Biochemist: A glutamate stands out on one helix of this target, a charged residue beside two valines and a leucine. The protein is a bacterial Clan AA aspartic protease, and the binder is an antibody Fv, numbered sequentially along each chain.

The target sequence is: MIHGNVFGLQAQINLIICLSEPANIEIECVVDTGFEGFLTLPPVVITELGLPYIARIDANLADNSSIGVNVHLATILWQGIEREVAVLAMGSRPLIGTALLADYHLSIDFCDGGTVIVDDIL

The starting Fv is: VH: QVQLVQSGAEVKKPGASVKVSCKAFGYTGDEYVYHWVRQAPGQGLEWVGWIRVDSGSTRYAQKFQGRVTMTRDTSISTAYMELSRLRSDDTAVYYCARSYIYIPNYNVSWGQGTMVTVSS VL: DIQMTQSPSSVSASVGDRVTIACQASQYVDTSLNWYQQRPGKAPQLLIYAARFLYSGVPSRFSGSGSGTDFTLTINSLQPEDFATYYCQQRFNYPYTFGGGTKLEIK

Folding the sequences together gives this model.
């Protein structure tokens, strides 16, 4: 079970990225059910954390245009377990997408300080 | 490493306002958040709020809402906290603390604190 | 607001001792808990984040544990520089409240 809160009508969850150097890093993320990937990070964050490059892809934007986006590898703690995920180097804030939420139940109370829960589907 | 230098001590009367500054020296950019934390004499720490450098967006503890205003001037790498309608229980050391935006445990720096005394 | 209760409020110990400081939240805060060290006349400094991870440069004699509402800070083999006041802070929900502090004094 993962917990977070709604602030500014955004469902926020903190994520741990597992690094040997520096130590593990806590990152504040927004849940974005319209993003089909695992995780996005601003390119400056990827550079600061030294996440290894693995690919470049074309990502489609809402206006049907596309942009080239670098993809990096990160190991995160997800539901208490280390998990390797693809990270898109894009945007101005970290986003958690539906690929990371797959097979989980997401509940969100959309009020300031409202509860965000990612839990097993039962 | 960044050094945060705060403005000097202030003595104010009840009902006045105070504006504390926190200037960053060294390498800096827009990807930071400044937290303001206060400590009354002999007491513990109290979170006042934060301001993001990139957007100017703020969040305040409810007890300060309507009395506190946080601003920043990116051209001189300085964050500000203004507290209005001062009362004697606002007497405290006011600290700024800065961390990387979205990574609260990265590049964490504290200012030296600013003593604000509110007395008749 | 989430109330953070620290115990004990003060403790006397000798160099080389092991000390444990408790922090209890009035509501569930997951692992969103930081520990800070504050020496007299100085600003606080981040010690532990996310309940258990050491901030950069913090010696390994410090450790944190807990989740939900009950948290501990442990200092193994106290050093002279460890005599300070320690604060927990929850960062789960606004406002980001601190505990009342624990003053660690040399015996």
């Amino acid at each position: 079970m993962i917990h977070g809160n709604v602030f500014g009508l955004q469902a926020q969850i903190n994520l741990i990225i597992c690094l040997s150097e520096p130590a593990n890093i806590e990152i504040e993320c927004v849940v974005d059910t319209g993003f089909e990937g695992f995780l996005t990070l601003p390119p400056v964050v990827i550079t600061e954390l030294g996440l290894p490059y693995i690919a470049r892809i074309d990502a489609n934007l809402a206006d049907n245009s596309s942009i080239g986006v670098n993809v990096h590898l990160a190991t995160i703690l997800w539901q208490g377990i280390e998990r390797e995920v693809a990270v898109l180097a894009m945007g101005s804030r970290p986003l958690i997408g539906t690929a990371l939420l797959a097979d989980y139940h997401l509940s969100i109370d959309f009020c300031d300080g409202g509860t965000v829960i990612v839990d097993d589907i039962l | 490493q960044v050094q945060l230098v705060q403005s000097g001590a202030e003595v104010k009367k009840p009902g006045a306002s105070v504006k504390v500054s926190c200037k960053a020296f060294g390498y800096t950019g827009d990807e930071y958040v400044y937290h303001w934390v206060r400590q009354a004499p002999g007491q513990g720490l109290e979170w006042v709020g934060w301001i993001r450098v990139d957007s100017g967006s703020t969040r305040y503890a409810q007890k300060f809402q309507g009395r506190v205003t946080m601003t920043r001037d990116t051209s001189i790498s300085t964050a500000y906290m203004e507290l209005s309608r001062l009362r004697s229980d606002d007497t405290a050391v006011y600290y700024c603390a800065r961390s990387y935006i979205y990574i609260p445990n990265y590049n964490v720096s504290w200012g030296q604190g600013t003593m604000v005394t509110v007395s008749s | 607001d989430i109330q953070m209760t620290q115990s004990p409020s003060s403790v006397s110990a000798s160099v080389g001792d092991r000390v444990t400081i408790a922090c209890q939240a009035s509501q569930y805060v997951d692992t969103s808990l930081n520990w800070y060290q504050q020496r007299p006349g100085k600003a606080p400094q981040l010690l532990i984040y996310a309940a258990r991870f050491l901030y950069s440069g913090v010696p390994s004699r410090f450790s944190g544990s807990g989740s939900g509402t009950d948290f501990t800070l442990t200092i193994n083999s106290l050093q002279p520089e460890d005599f300070a006041t320690y604060y927990c802070q929850q960062r789960f929900n606004y406002p980001y409240t601190f505990g009342g502090g624990t003053k660690l004094e040399i015996k």

How are the designs judged?

Structural biologist: Every structure and outcome here is computed, with a model's assessment of the predicted interface deciding each comparison in place of a measurement.

Biochemist: What does VL F92->R do?

Structural biologist: It scores below the start. The swap trades an aromatic ring in CDR-L3 for a long, positive side chain. Neither Fv is placed reliably on the target, so contacts cannot explain the difference.

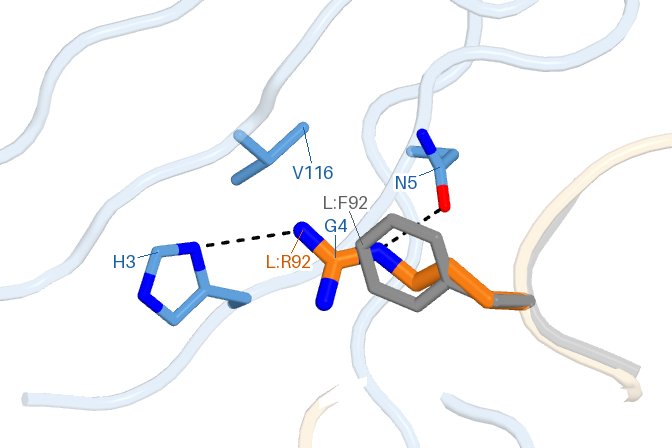
VL F92->R near target H3, G4 and N5, with the old side chain in gray, the new one in orange and target residues in blue. Dashes in these pictures mark polar contacts in a single prediction; the discussion ignores those that don't recur across predictions.

Biochemist: And VH N105->S, in CDR-H3?

Structural biologist: The calculation disfavors it, and the start remains the current lead. Serine is still polar but shorter. With the docking still uncertain, I cannot say why that hurts.

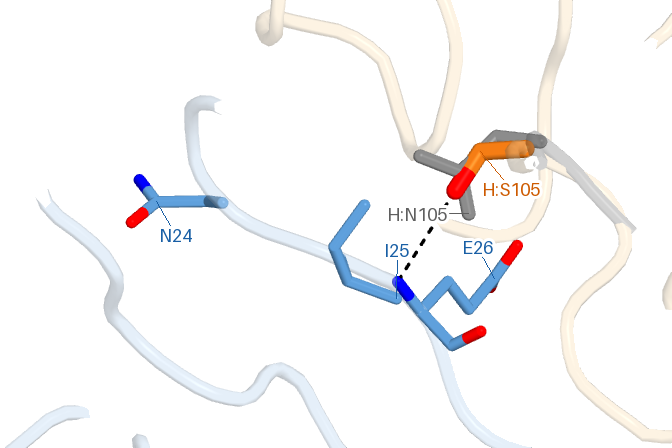
VH N105->S near target N24, I25 and E26.

Biochemist: How about VL F92->N?

Structural biologist: Predicted binding is weaker than for the start. A neutral amide is disfavored here as arginine is, which hints that the ring is useful, though there is no dependable complex to show how.

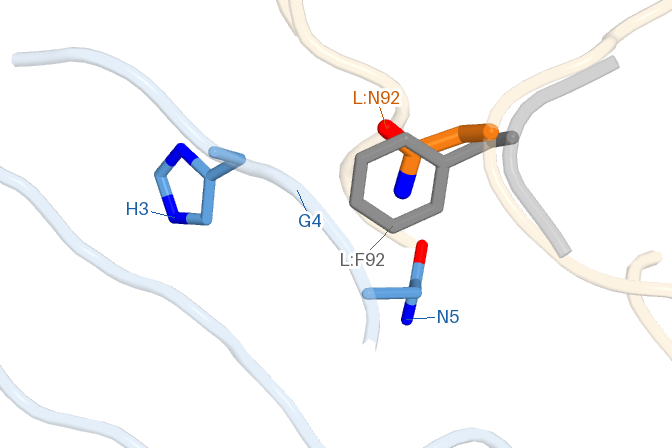
VL F92->N beside target H3, G4 and N5.

Biochemist: What happens with VH P104->L?

Structural biologist: This design scores far above the start and becomes the current lead. The Fv now settles into a defined position, where VH L104 in CDR-H3 rests against target E26 and their backbones share a hydrogen bond. Proline restricts the backbone and has no amide hydrogen to donate, so replacing it plausibly lets the loop pair with this target strand.

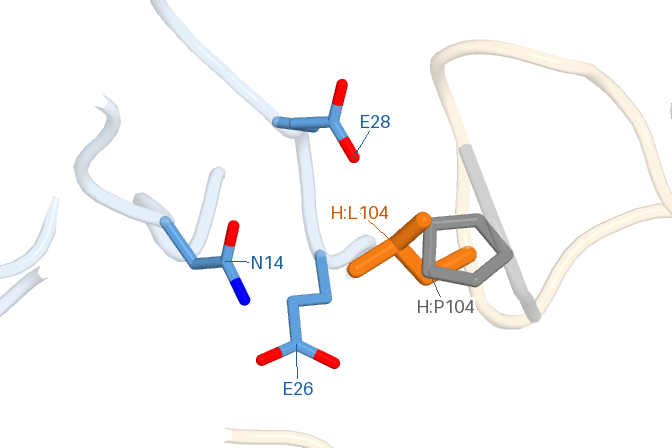
VH P104->L with target N14, E26 and E28.

Biochemist: How does VL F92->N fare on that background?

Structural biologist: It scores below the current lead, so phenylalanine stays. The ring lies against target H3 and N5, which asparagine only grazes. VL Y28 also loses its hydrogen bond to target H3, and VL N93 its contact with target F7, although VL D30 gains a bond to the H3 backbone. The broad ring seems to help seat VL on this strand.

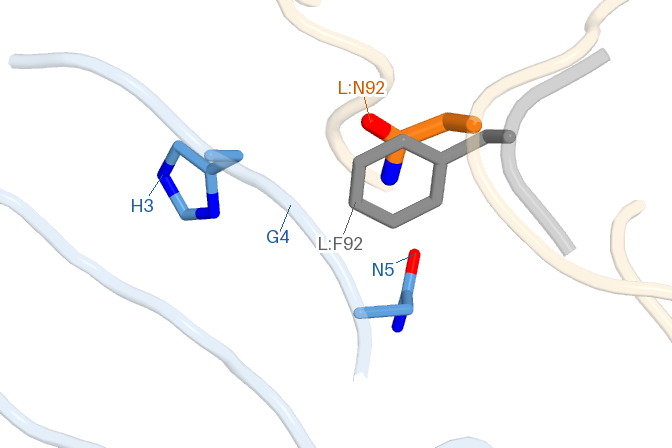
VL F92->N against target H3, G4 and N5.

Biochemist: And next door, VL N93->Q?

Structural biologist: That is disfavored relative to the current lead. Asparagine sits against target F7, while glutamine gives up that contact and just brushes target N5 and G113. Both carry an amide, so the extra length probably fits poorly.

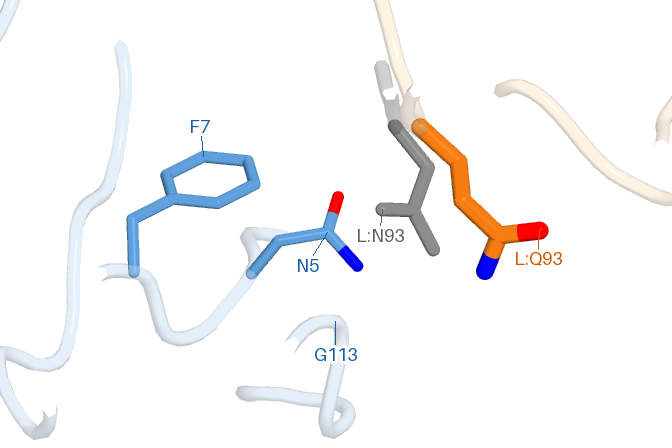
VL N93->Q among target N5, F7 and G113.

Biochemist: What about VH Y100->R?

Structural biologist: Predicted binding is stronger, and this becomes the current lead. The CDR-H3 tyrosine leans on target E48, the helix glutamate you mention, whereas arginine forms a salt bridge with it. VH N105 meanwhile loses its hydrogen bonds to the backbone of target N24 and E26, and its contact with I25. The charge pairing apparently outweighs those losses.

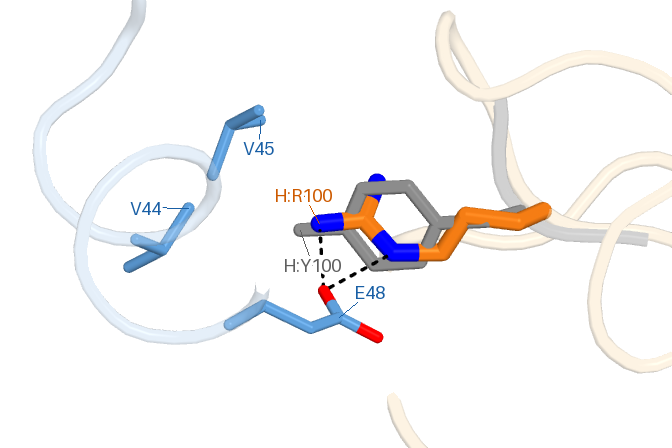
VH Y100->R beside target V44, V45 and E48.

Biochemist: What comes of VH Y102->N, VH L104->I and VL N93->F together?

Structural biologist: The design scores far below the current lead and has no reliable placement, so none of these swaps is kept. In the lead, VH Y102 pairs backbones with target E28, hydrogen bonds to the S92 backbone, and lies against R93 and P94. VH L104 pairs backbones with target E26 and touches N14, E26 and E28. VL N93 meets target F7 and bonds to the G113 backbone. All three positions are engaged, so I cannot assign the blame to one.

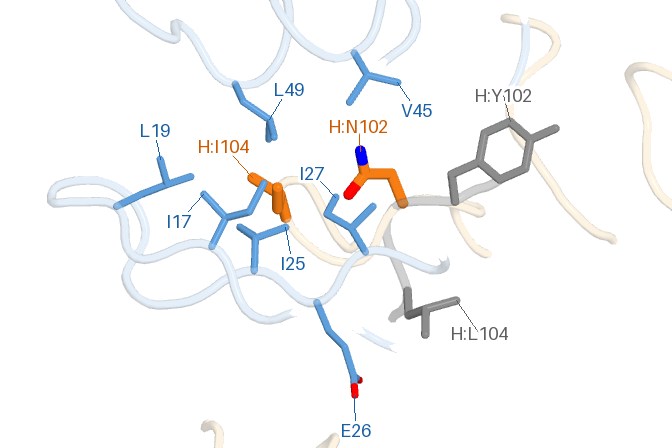
VH Y102->N and VH L104->I overlaid on the earlier design's pose, with target residues including I25, E26, I27 and V45.

Biochemist: And VH Y102->G alone?

Structural biologist: The calculation strongly disfavors it, and the docking again becomes uncertain. Glycine could in principle keep the backbone bond to target E28, but it has no ring to lay against R93 and P94, and it makes the loop more flexible. Either effect could explain the drop. The current lead keeps its tyrosine.

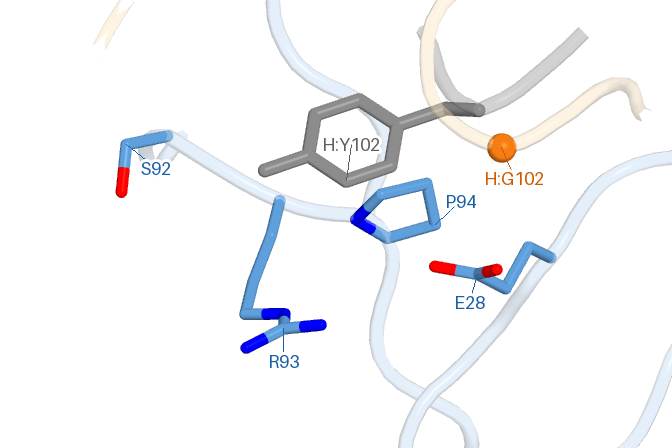
VH Y102->G overlaid on the earlier design's pose, with target E28, S92, R93 and P94.

Biochemist: Where does VH R100->S land?

Structural biologist: Far below the current lead, so arginine stays. The salt bridge to target E48 disappears, and serine makes no lasting contact. VH N105 recovers its bonds to the backbone of target N24 and E26, and VH Y106 gains a hydrogen bond to E48, yet these do not compensate. With tyrosine also scoring below arginine, this position appears to reward reach combined with positive charge.

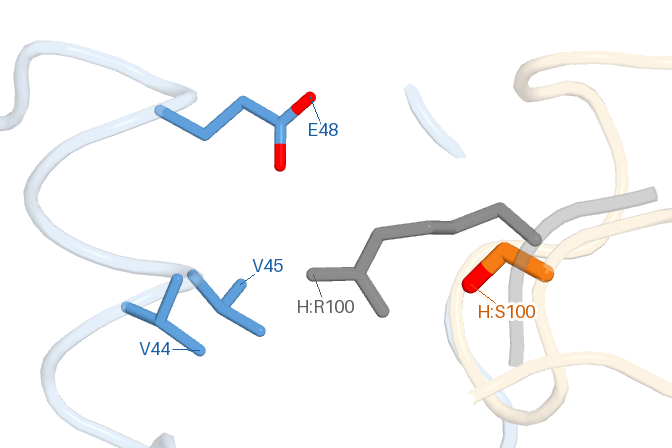
VH R100->S beside target V44, V45 and E48.

Biochemist: What does VH L104->Y give?

Structural biologist: Weaker predicted binding than the current lead. Tyrosine touches target E28 and hydrogen bonds to it, but gives up leucine's contacts with N14 and E26, including the backbone pairing. VH I103 also comes off target V45, and VH E31 approaches the similarly charged target E48. A new bond from VH N105 to the target E26 backbone and a contact between VL Y49 and target I25 are not enough. The larger ring may push the loop out of its fit along the strand.

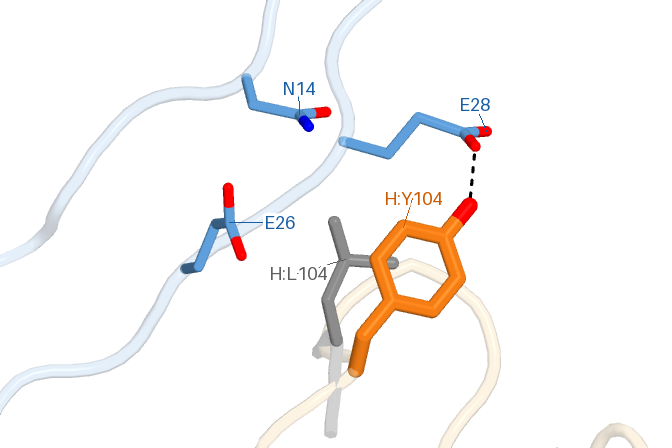
VH L104->Y with target N14, E26 and E28.

Biochemist: How about VH Y106->K?

Structural biologist: It scores about level with the current lead and is not carried forward. This CDR-H3 tyrosine rests on target I25, while lysine lies against E48 without a predicted salt bridge. VH N105 regains its contact with target I25 and its bonds to the N24 and E26 backbone. The gains and the loss may simply cancel.

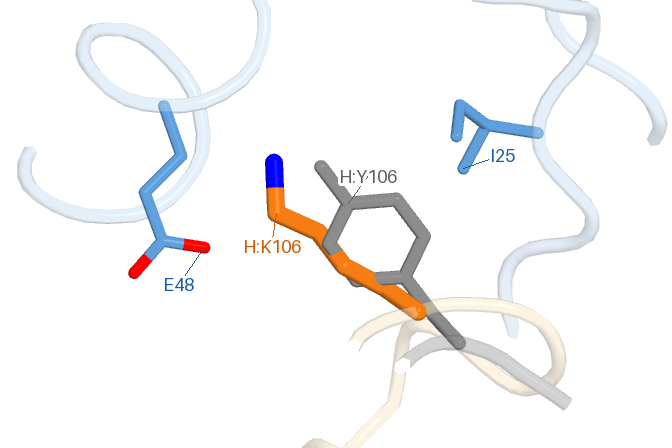
VH Y106->K with target I25 and E48.

Biochemist: What comes of VH I101->L, VH I103->L and VL D30->S together?

Structural biologist: The calculation favors this design, and all three swaps pass into the current lead. VH 101 has no persistent target contact with either side chain. VH L103 covers the same hydrophobic patch as the isoleucine, target I25, I27 and V45. In CDR-L1, VL D30 lies against target H3, which serine hardly reaches. Elsewhere, VH N105 bonds to the backbone of target N24 and E26 again, while VH E31 comes near the like charge of target E48. The loop may sit better, but the contacts do not clearly explain the gain, and no single swap can take the credit.

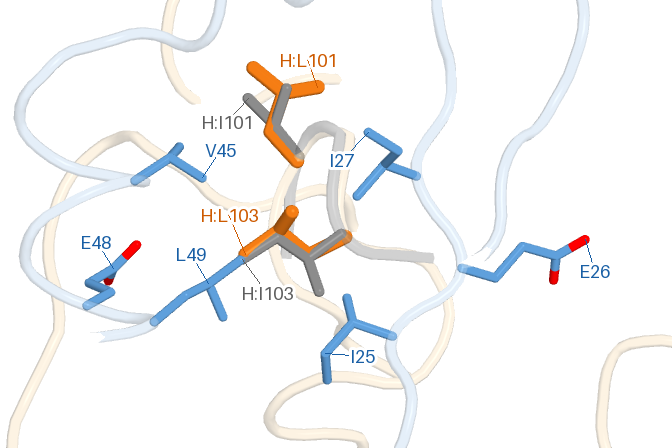
VH I103->L and VH I101->L with target residues including I25, I27, V45 and E48.

Biochemist: And VL F53->Y?

Structural biologist: Predicted binding is essentially unchanged, and the current lead stands. Either ring in CDR-L2 rests on target I16 and N24, so the hydroxyl seems to add little. VL F92 loses contact with target G4 at no evident cost.

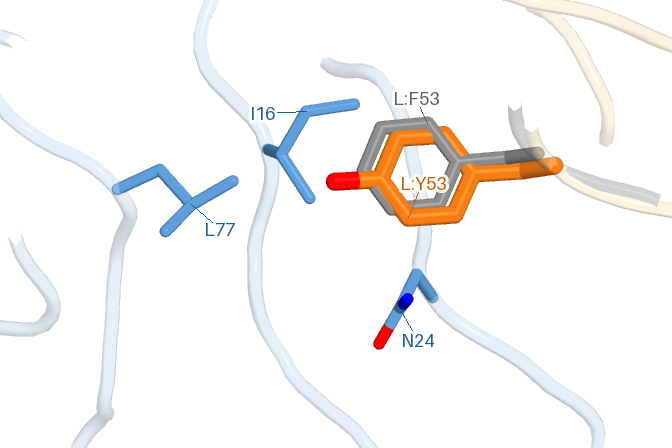
VL F53->Y near target I16, N24 and L77.

Biochemist: Which design comes out best overall?

Structural biologist: The one carrying VH Y100->R, I101->L, I103->L and P104->L, with VL D30->S. It scores far above the start, and its interface is predicted with confidence.

Its sequence is: VH: QVQLVQSGAEVKKPGASVKVSCKAFGYTGDEYVYHWVRQAPGQGLEWVGWIRVDSGSTRYAQKFQGRVTMTRDTSISTAYMELSRLRSDDTAVYYCARSRLYLLNYNVSWGQGTMVTVSS VL: DIQMTQSPSSVSASVGDRVTIACQASQYVSTSLNWYQQRPGKAPQLLIYAARFLYSGVPSRFSGSGSGTDFTLTINSLQPEDFATYYCQQRFNYPYTFGGGTKLEIK

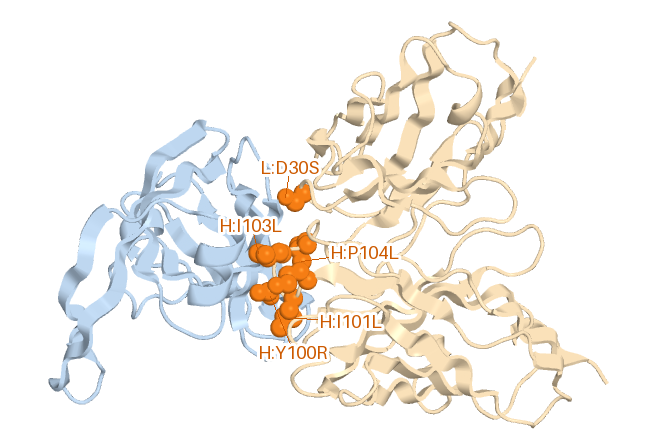
The whole final complex, with the target in pale blue, the binder in pale orange and side chains that differ from the start as orange spheres.

Biochemist: So what does this target want from a binder?

Structural biologist: The predictions favor a CDR-H3 that hydrogen bonds along the target backbone from N24 to E28, through VH Y102, L104 and N105. At VH 104 they prefer leucine to proline or tyrosine. They favor arginine at VH 100 to pair with target E48, and tyrosine at VH 102 against target R93 and P94. An aliphatic side chain at VH 103 covers target I25, I27 and V45.

On VL, they favor phenylalanine at 92 against target H3 to N5, and asparagine at 93 beside target F7, while either phenylalanine or tyrosine serves at VL 53. The final model also has a salt bridge from VH R59 to target D112, and VL Y28, Y49 and Y94 touching the target, though no swap tests them. Equally untested are two like-charge pairs, VH E31 near target E48 and VH R52 near target R93.

The calculation argues most strongly against cutting VH 100 down to serine or VH 102 to glycine. It also disfavors arginine or asparagine at VL 92 and a longer amide at VL 93. Where a design gives up the E48 salt bridge, the E26 backbone pairing or the VL 92 ring, new hydrogen bonds nearby do not restore predicted binding.